Changes to a minibinder against signal peptidase I from Actinomycetes

Target sequence: MRLLDHPRVSTGNAGDGQFDAHRGWFIGPYWAQDAGLRSTKDIEVKWSSHVAGAERAPAAAYQNFVSLAVLVTGTFRFTFPGEALDEVLLRERGDYVIYGPEVPHSWKAVEDSIVITVRWPG

Starting binder sequence: SKLTMSELYDAMVSAVKEAGEQGGKGMVINYLKLMFGDVLSEDDIKELSNIDLEKNADDFVDILFEKLDDERLREFYDFLKRVFLDDV

The predicted pose of the binder on its target:
């Protein structure tokens, strides 16, 4: 991991092990002030790796947040049970899904996958 | 579909315990400082920081129910869901 000692610019690697204790959430309102720009109320950002077959069950919904999931590598499937959507398949690098507050959702890694998740107040 | 405050209390105790089991105490305390520092004093944060989330989650939640209004309590539970309960 490479750190830039600069007051207004910082760099890093989102997949770095230091973020494992934050479950991959490398930006959000749960970083102390010494994380600089990564400590913010405005947005939450997660980098996550999932082995093939990993899944979220049961479905979840969040009250006040828009959620964006962007596929970095692999194949990732979302299901929106309350919205009459059986499957939304993210298959190519850059494929994304975006869903609003209170939308129930679940997901499954169809193959080993890396996903960026971004959430902000909606 | 909205939890009653009694249901929220029970759900939050379980979620705080889970966050503690995942080693997430630092994350939880930082969230409370940043998001609710207008209503939680430095002494409140110190008291919360000294509580074992795995063993004494109910003590932790009791303080929050004493200090935070219903809206903030629901927001805190939503944070726990997003961060600690989203992954299986």
């Amino acid at each position: 991991m490479r750190l830039l000692d600069h007051p207004r610019v910082s760099t890093g690697n989102a997949g770095d092990g230091q973020f494992d204790a934050h479950r991959g959430w490398f930006i959000g309102p749960y970083w102390a002030q010494d994380a600089g720009l990564r400590s913010t109320k405005d947005i939450e950002v997660k980098w996550s790796s999932h082995v093939a077959g990993a899944e979220r069950a049961p479905a979840a919904a969040y009250q006040n947040f828009v959620s964006l999931a962007v596929l970095v590598t692999g194949t990732f499937r979302f299901t929106f049970p309350g919205e009459a959507l059986d499957e939304v398949l993210l298959r190519e690098r850059g494929d994304y899904v975006i869903y609003g507050p209170e939308v129930p959702h679940s997901w499954k890694a169809v193959e080993d996958s890396i996903v960026i998740t971004v959430r902000w107040p909606g | 579909s909205k939890l009653t405050m009694s249901e929220l209390y029970d759900a939050m105790v379980s979620a705080v315990k889970e966050a503690g089991e995942q080693g997430g105490k630092g994350m939880v305390i930082n969230y409370l400082k940043l998001m609710f520092g207008d209503v939680l004093s430095e002494d409140d944060i110190k008291e919360l920081s000294n509580i074992d989330l795995e063993k004494n989650a109910d003590d932790f939640v009791d303080i929050l129910f004493e200090k935070l209004d219903d809206e903030r309590l629901r927001e805190f539970y939503d944070f726990l869901k997003r961060v600690f309960l989203d992954d299986v």

All structures and outcomes here are computational predictions, not experimental measurements.

Trial 1. The starting binder, the first template, received four changes: leucine 34 to isoleucine, aspartate 78 to glutamate, arginine 82 to alanine and leucine 85 to valine. On the target, Leu34 had touched Pro29, Thr40 and Lys41; Asp78, Tyr62 and Gln63; Arg82, Glu44, Tyr62 and Phe65; and Leu85, Arg56. The variant was a poorer predicted binder. Ile34 reached only Pro29, and Ala82 gave up the Glu44 salt bridge and aromatic contacts, both plausible costs.

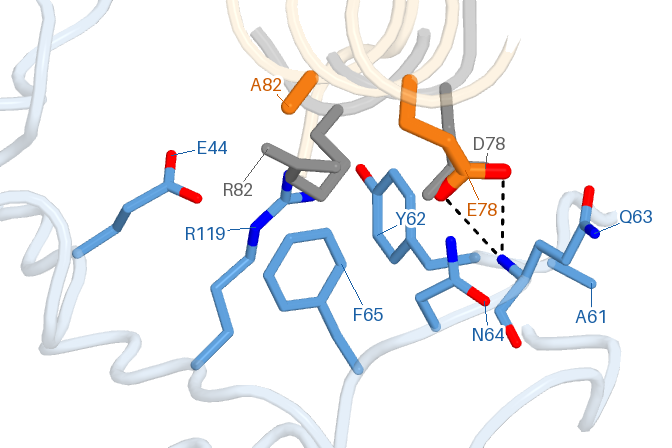
Arginine 82 to alanine and aspartate 78 to glutamate near target Glu44, Tyr62 and Gln63, with old side chains gray, new ones orange and target residues blue. The close-ups each come from a single predicted structure, whose polar contacts are dashed; the text goes by what most predictions agree on, which may be fewer bonds.

Trial 2. The changes were asparagine 30 to histidine, methionine 35 to asparagine, valine 83 to isoleucine and aspartate 86 to glutamate. Asn30 had lain along target residues 30–32, Met35 against Pro29 and Lys41, Val83 against Trp25 and Tyr30, and Asp86 against Arg56 and Tyr62. This design came out behind in the prediction. His30 lacked the hydrogen bond to the target's Tyr30 backbone and Glu86 lacked the Arg56 salt bridge; either might have mattered.

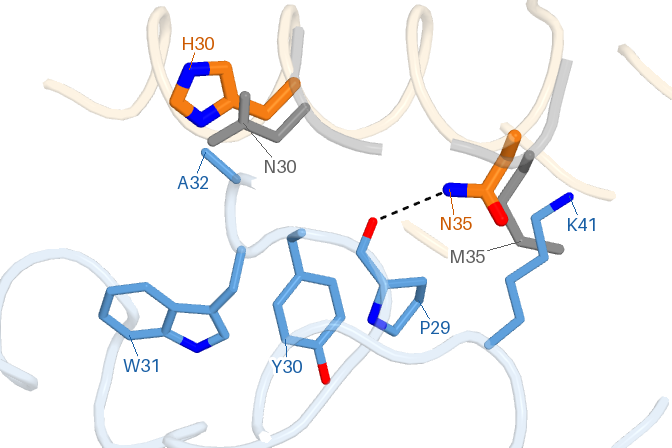
Asparagine 30 to histidine and methionine 35 to asparagine, with target Pro29, Tyr30, Trp31 and Lys41.

Trial 3. Methionine 27 to proline was paired with aspartate 86 to serine. Met27 had touched target His22 and Tyr30, while Asp86 had a salt bridge to Arg56 and a hydrogen bond to Tyr62. The pair was predicted to be beneficial and entered the template. Pro27 sat against target Ala21 and His22, whereas Ser86 made only glancing contacts. Proline's compact, rigid ring may suit this spot, though it was not tested alone.

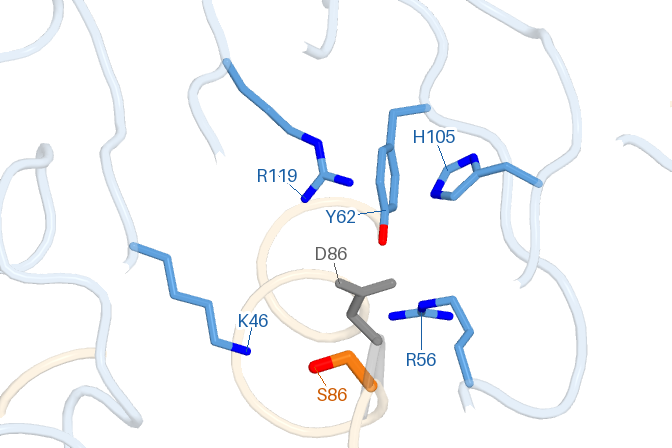
Aspartate 86 to serine, with target Lys46, Arg56 and Tyr62.

Trial 4. This trial combined valine 83 to lysine with serine 86 to glutamate. Val83 had rested against target Arg23, Trp25 and Tyr30; Ser86 had grazed Arg56. Predicted binding was far worse. Lys83 hydrogen-bonded to the backbone of target Ala21 and His22, and Glu86 stayed loose, but binder Tyr31 lost target Tyr30. A long, charged side chain probably fitted the aromatic patch poorly.

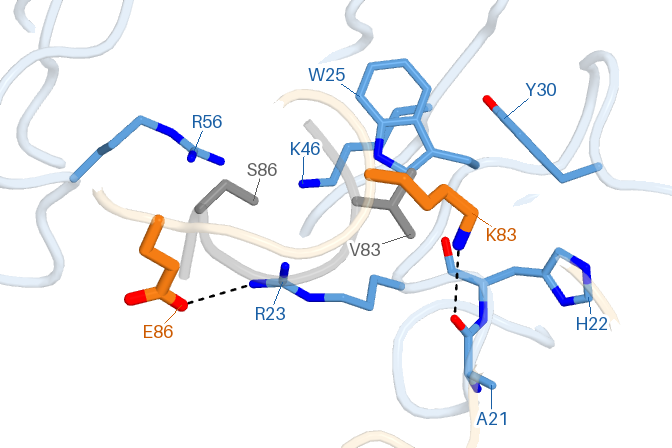
Valine 83 to lysine and serine 86 to glutamate, with target His22, Trp25, Tyr30 and Arg56.

Trial 5. Next came leucine 34 to methionine and phenylalanine 84 to tyrosine. Leu34 had contacted target Pro29, Thr40 and Lys41, and Phe84 had only brushed Ala21 and Arg23. The result, a better predicted binder, became the template. Met34 kept leucine's partners, while Tyr84 leaned on target Arg23 and hydrogen-bonded to the Ala21 backbone. The added hydroxyl offered a plausible, though unisolated, explanation.

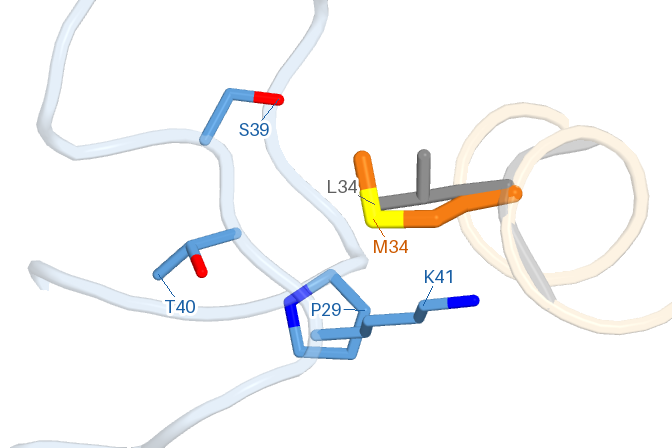
Leucine 34 to methionine, with target Pro29, Thr40 and Lys41.

Trial 6. Aspartate 78 to isoleucine accompanied serine 86 to tryptophan. Asp78 had touched target Tyr62 and bonded to the Gln63 backbone; Ser86 now contacted Arg23 and Arg56. These changes were predicted to be strongly deleterious. Ile78 lost the hydrogen bond, and Trp86 spread over target Arg56, Ala60 and Tyr62. Binder Lys81 lost its hold on Ala61 and Tyr62, suggesting that the bulky ring had crowded it out.

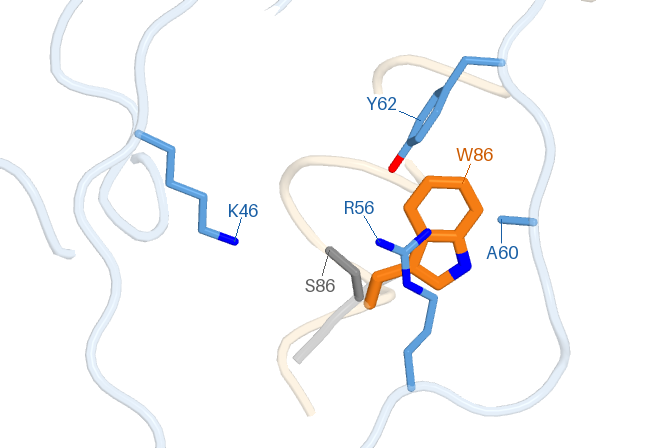
Serine 86 to tryptophan, with target Arg56, Ala60 and Tyr62.

Trial 7. The changes were aspartate 59 to lysine, lysine 81 to glutamine, leucine 85 to glutamate and serine 86 to aspartate. Asp59 had no lasting target contact; Lys81 had engaged target Ala61 and Tyr62, Leu85 Arg56, and Ser86 Arg23 and Arg56. The design came out ahead in the prediction, and all four were carried forward. Gln81 kept Tyr62, Glu85 kept a backbone bond to Arg56, and the restored Asp86 formed a salt bridge with Arg23. A more acidic tail plausibly complemented these target arginines.

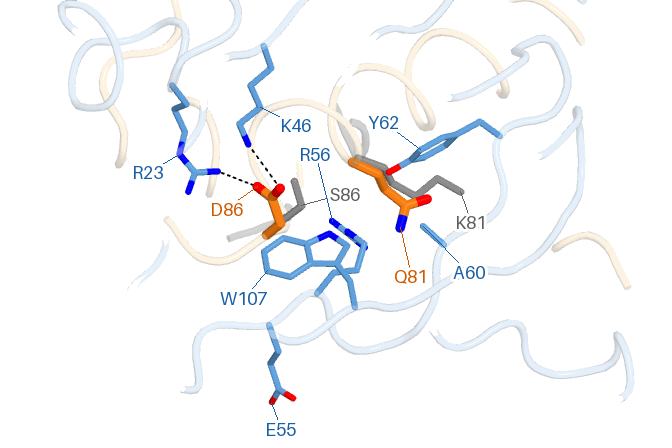
Serine 86 to aspartate and lysine 81 to glutamine, with target Arg23, Arg56 and Tyr62.

Trial 8. Arginine 82 to isoleucine was combined with valine 83 to tyrosine. Arg82 had paired with target Glu44 and touched Trp25, Tyr62 and Phe65; Val83 had met Arg23, Trp25 and Tyr30. The variant was predicted to bind much worse. Ile82 retained aromatic neighbors but no salt bridge. Tyr83 bonded to target Ala21 and His22, while binder Pro27 lost Ala21 and binder Tyr31 lost Tyr30. Both lost charge pairing and crowding were plausible causes.

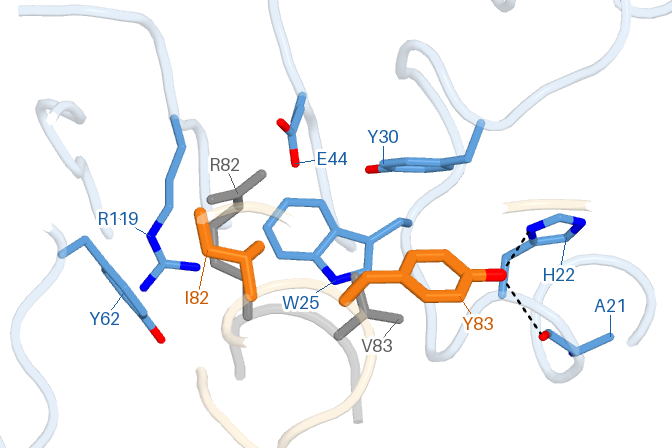
Arginine 82 to isoleucine and valine 83 to tyrosine, with target His22, Trp25, Glu44 and Tyr62.

Trial 9. This trial made glutamine 22 to arginine, tyrosine 31 to phenylalanine, methionine 34 to glutamine and glutamate 85 to arginine. On the target, Gln22 had bonded to Arg23, Tyr31 had touched Pro29 and Tyr30, Met34 had spanned Pro29, Thr40 and Lys41, and Glu85 had bonded to Arg56. The set was predicted to be neutral and was not kept. Phe31 and Arg85 preserved the old contacts. Gln34 added hydrogen bonds to target Pro29, Ser39 and Lys41, perhaps offsetting repulsion between binder Arg22 and target Arg23.

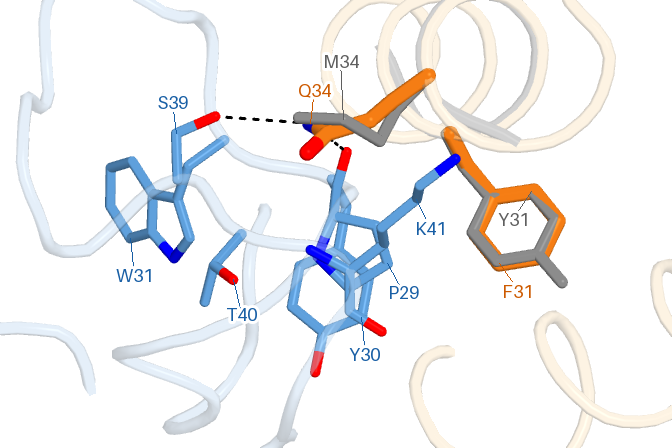
Methionine 34 to glutamine and tyrosine 31 to phenylalanine, with target Pro29, Tyr30, Ser39 and Lys41.

Trial 10. Proline 27 to isoleucine was tried with methionine 34 to glutamate. Pro27 had touched target Ala21 and His22, and Met34 Pro29, Thr40 and Lys41. The design fell far behind in the prediction. Ile27 additionally reached target Tyr30, which binder Tyr31 lost, and Glu34 made only faint contact, even with Lys41. Isoleucine may have displaced its neighbor, and a carboxylate may be costly to bury here.

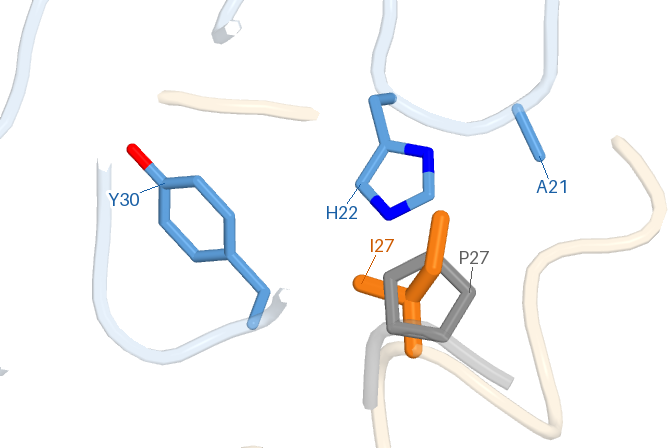
Proline 27 to isoleucine, with target Ala21, His22 and Tyr30.

Trial 11. The changes were tyrosine 31 to aspartate and aspartate 78 to glutamate. Tyr31 had lain against target Pro29 and Tyr30, and Asp78 against Tyr62 and Gln63. Together they were predicted to be deleterious. Glu78 preserved its contacts, but Asp31 turned to target His22, and binder Pro27 and Asn30 lost some of their packing. Removing the aromatic ring was the likelier cause.

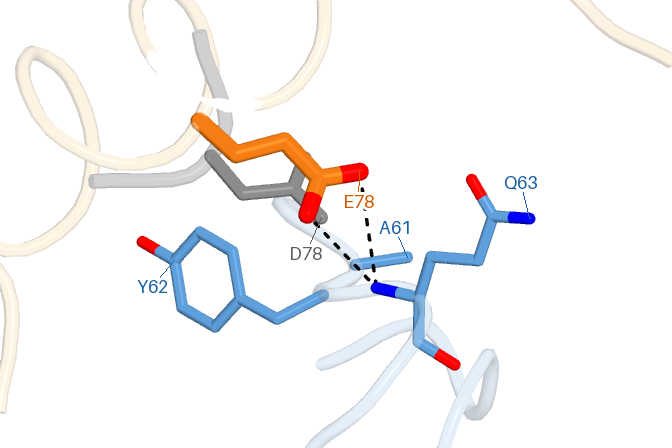
Aspartate 78 to glutamate, with target Ala61, Tyr62 and Gln63.

Trial 12. Lysine 2 to arginine came with aspartate 86 to isoleucine. Lys2 had no stable target contact, while Asp86 had paired with target Arg23 and touched Arg56. This was a poorer predicted binder. Arg2 also stayed off the interface, and Ile86 hardly reached Arg56. Although binder Glu85 and Asp87 picked up salt bridges, a hydrophobic residue at 86 seemed ill suited to these basic surroundings.

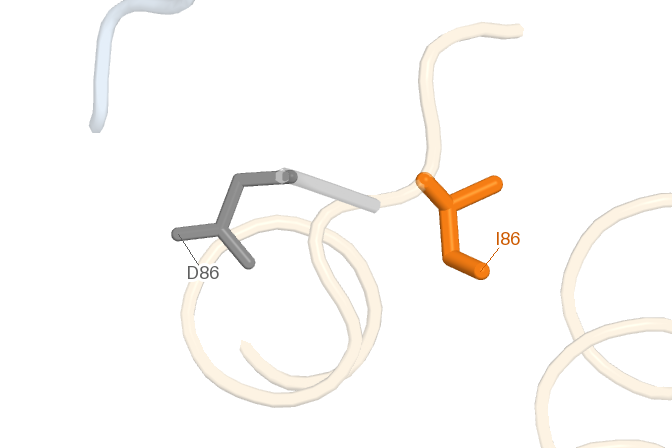
Aspartate 86 to isoleucine, with the old binder laid onto the new pose and no target residue near enough to draw.

Trial 13. Three reversions, proline 27 to methionine, methionine 34 to leucine and tyrosine 84 to phenylalanine, joined glutamate 85 to phenylalanine. On the target, Pro27 had touched Ala21 and His22; Met34, Pro29, Thr40 and Lys41; Tyr84, Ala21 and Arg23; and Glu85, Arg56. The prediction put this variant far behind. Leu34 and Phe85 kept the old contacts, but Met27 and Phe84 both lost target Ala21, suggesting that this anchor mattered.

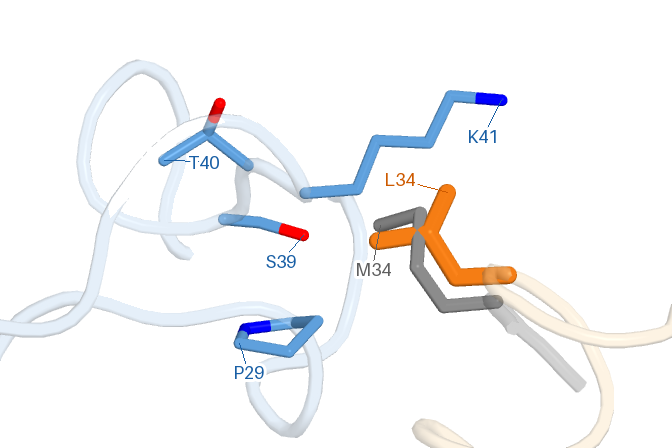
Methionine 34 to leucine, with target Pro29, Thr40 and Lys41.

Trial 14. The changes were glutamine 22 to asparagine, proline 27 to serine, methionine 34 to serine and methionine 35 to phenylalanine. Gln22 had bonded to target Arg23, Pro27 had touched Ala21 and His22, and both methionines had covered Pro29 and Lys41. The design was a much poorer predicted binder. Phe35 kept its partners, but Asn22 lost its hydrogen bond. Both serines made new ones, which apparently could not replace the packing lost at target Ala21, Pro29, Thr40 and Lys41.

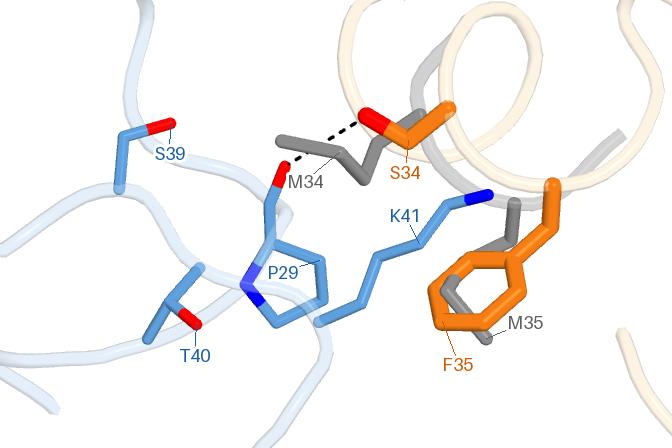
Methionine 34 to serine and methionine 35 to phenylalanine, with target Pro29, Thr40 and Lys41.

Trial 15. Glutamate 75 to glutamine was paired with aspartate 87 to phenylalanine. Glu75 had hydrogen-bonded to target Asn64, and Asp87 had skimmed Arg23, His50 and Trp107. The variant was predicted to bind worse. Gln75 lost steady contact, and Phe87 merely grazed target Glu55 and Ala57. Losing the hydrogen bond or the tail's negative charge could have been responsible.

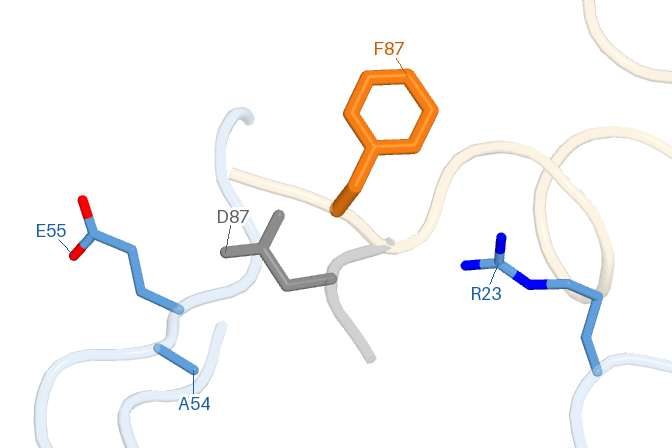
Aspartate 87 to phenylalanine, with target Arg23, Ala54 and Glu55.

Trial 16. Lysine 2 to alanine accompanied valine 83 to isoleucine. Lys2 had no persistent target contact; Val83 had nestled against target Arg23, Trp25 and Tyr30. The pair came out behind in the prediction. Ala2 remained uninvolved and Ile83 kept similar partners, while binder Glu71 and Gln81 lost target Gln63 and Tyr62. The contacts gave no clear explanation, though isoleucine may have been too large.

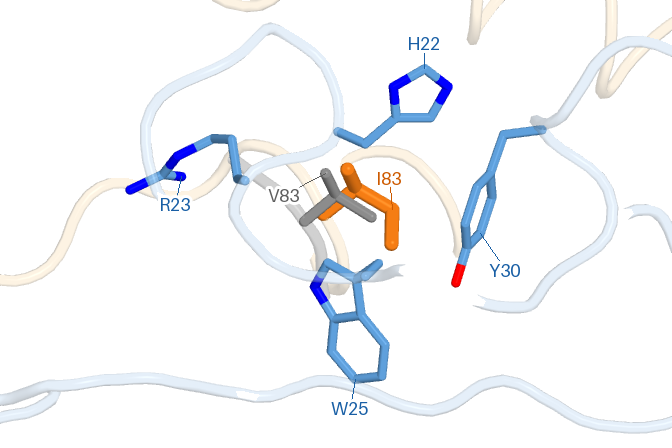
Valine 83 to isoleucine, with target Arg23, Trp25 and Tyr30.

The best design was the template from trial 7, which included the changes at positions 27, 34 and 84 from trials 3 and 5. It had a confidently modelled interface and was predicted to bind far better than the starting binder.

Final binder sequence: SKLTMSELYDAMVSAVKEAGEQGGKGPVINYLKMMFGDVLSEDDIKELSNIDLEKNADKFVDILFEKLDDERLREFYDFLQRVYEDDV

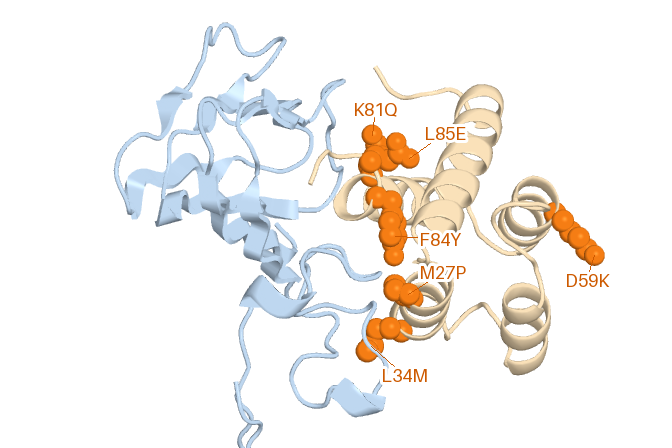
The final complex, with the target pale blue, the binder pale orange and side chains differing from the start as orange spheres.

The predictions favored an interface carried by two binder helices and the tail, although combined changes left individual contributions uncertain. On one helix, they favored proline at 27 against target Ala21 and His22, asparagine at 30 bonding to the Tyr30 backbone, an aromatic ring at 31, and long, uncharged side chains at 34 and 35 over Pro29 and Lys41. On the other, they favored acids at 75 and 78 bonding to target Asn64 and Gln63, arginine at 82 for Glu44, a small valine at 83 against Trp25 and Tyr30, and tyrosine at 84 reaching Ala21. Near target Arg23 and Arg56, aspartate or serine suited binder position 86.

The predictions argued against enlarging binder residue 83, removing the charge at 82, placing acids at 31 or 34, shortening 34, or putting large hydrophobic residues at 85–87. Extra hydrogen bonds did not rescue designs that lost packing around target Pro29 and Tyr30.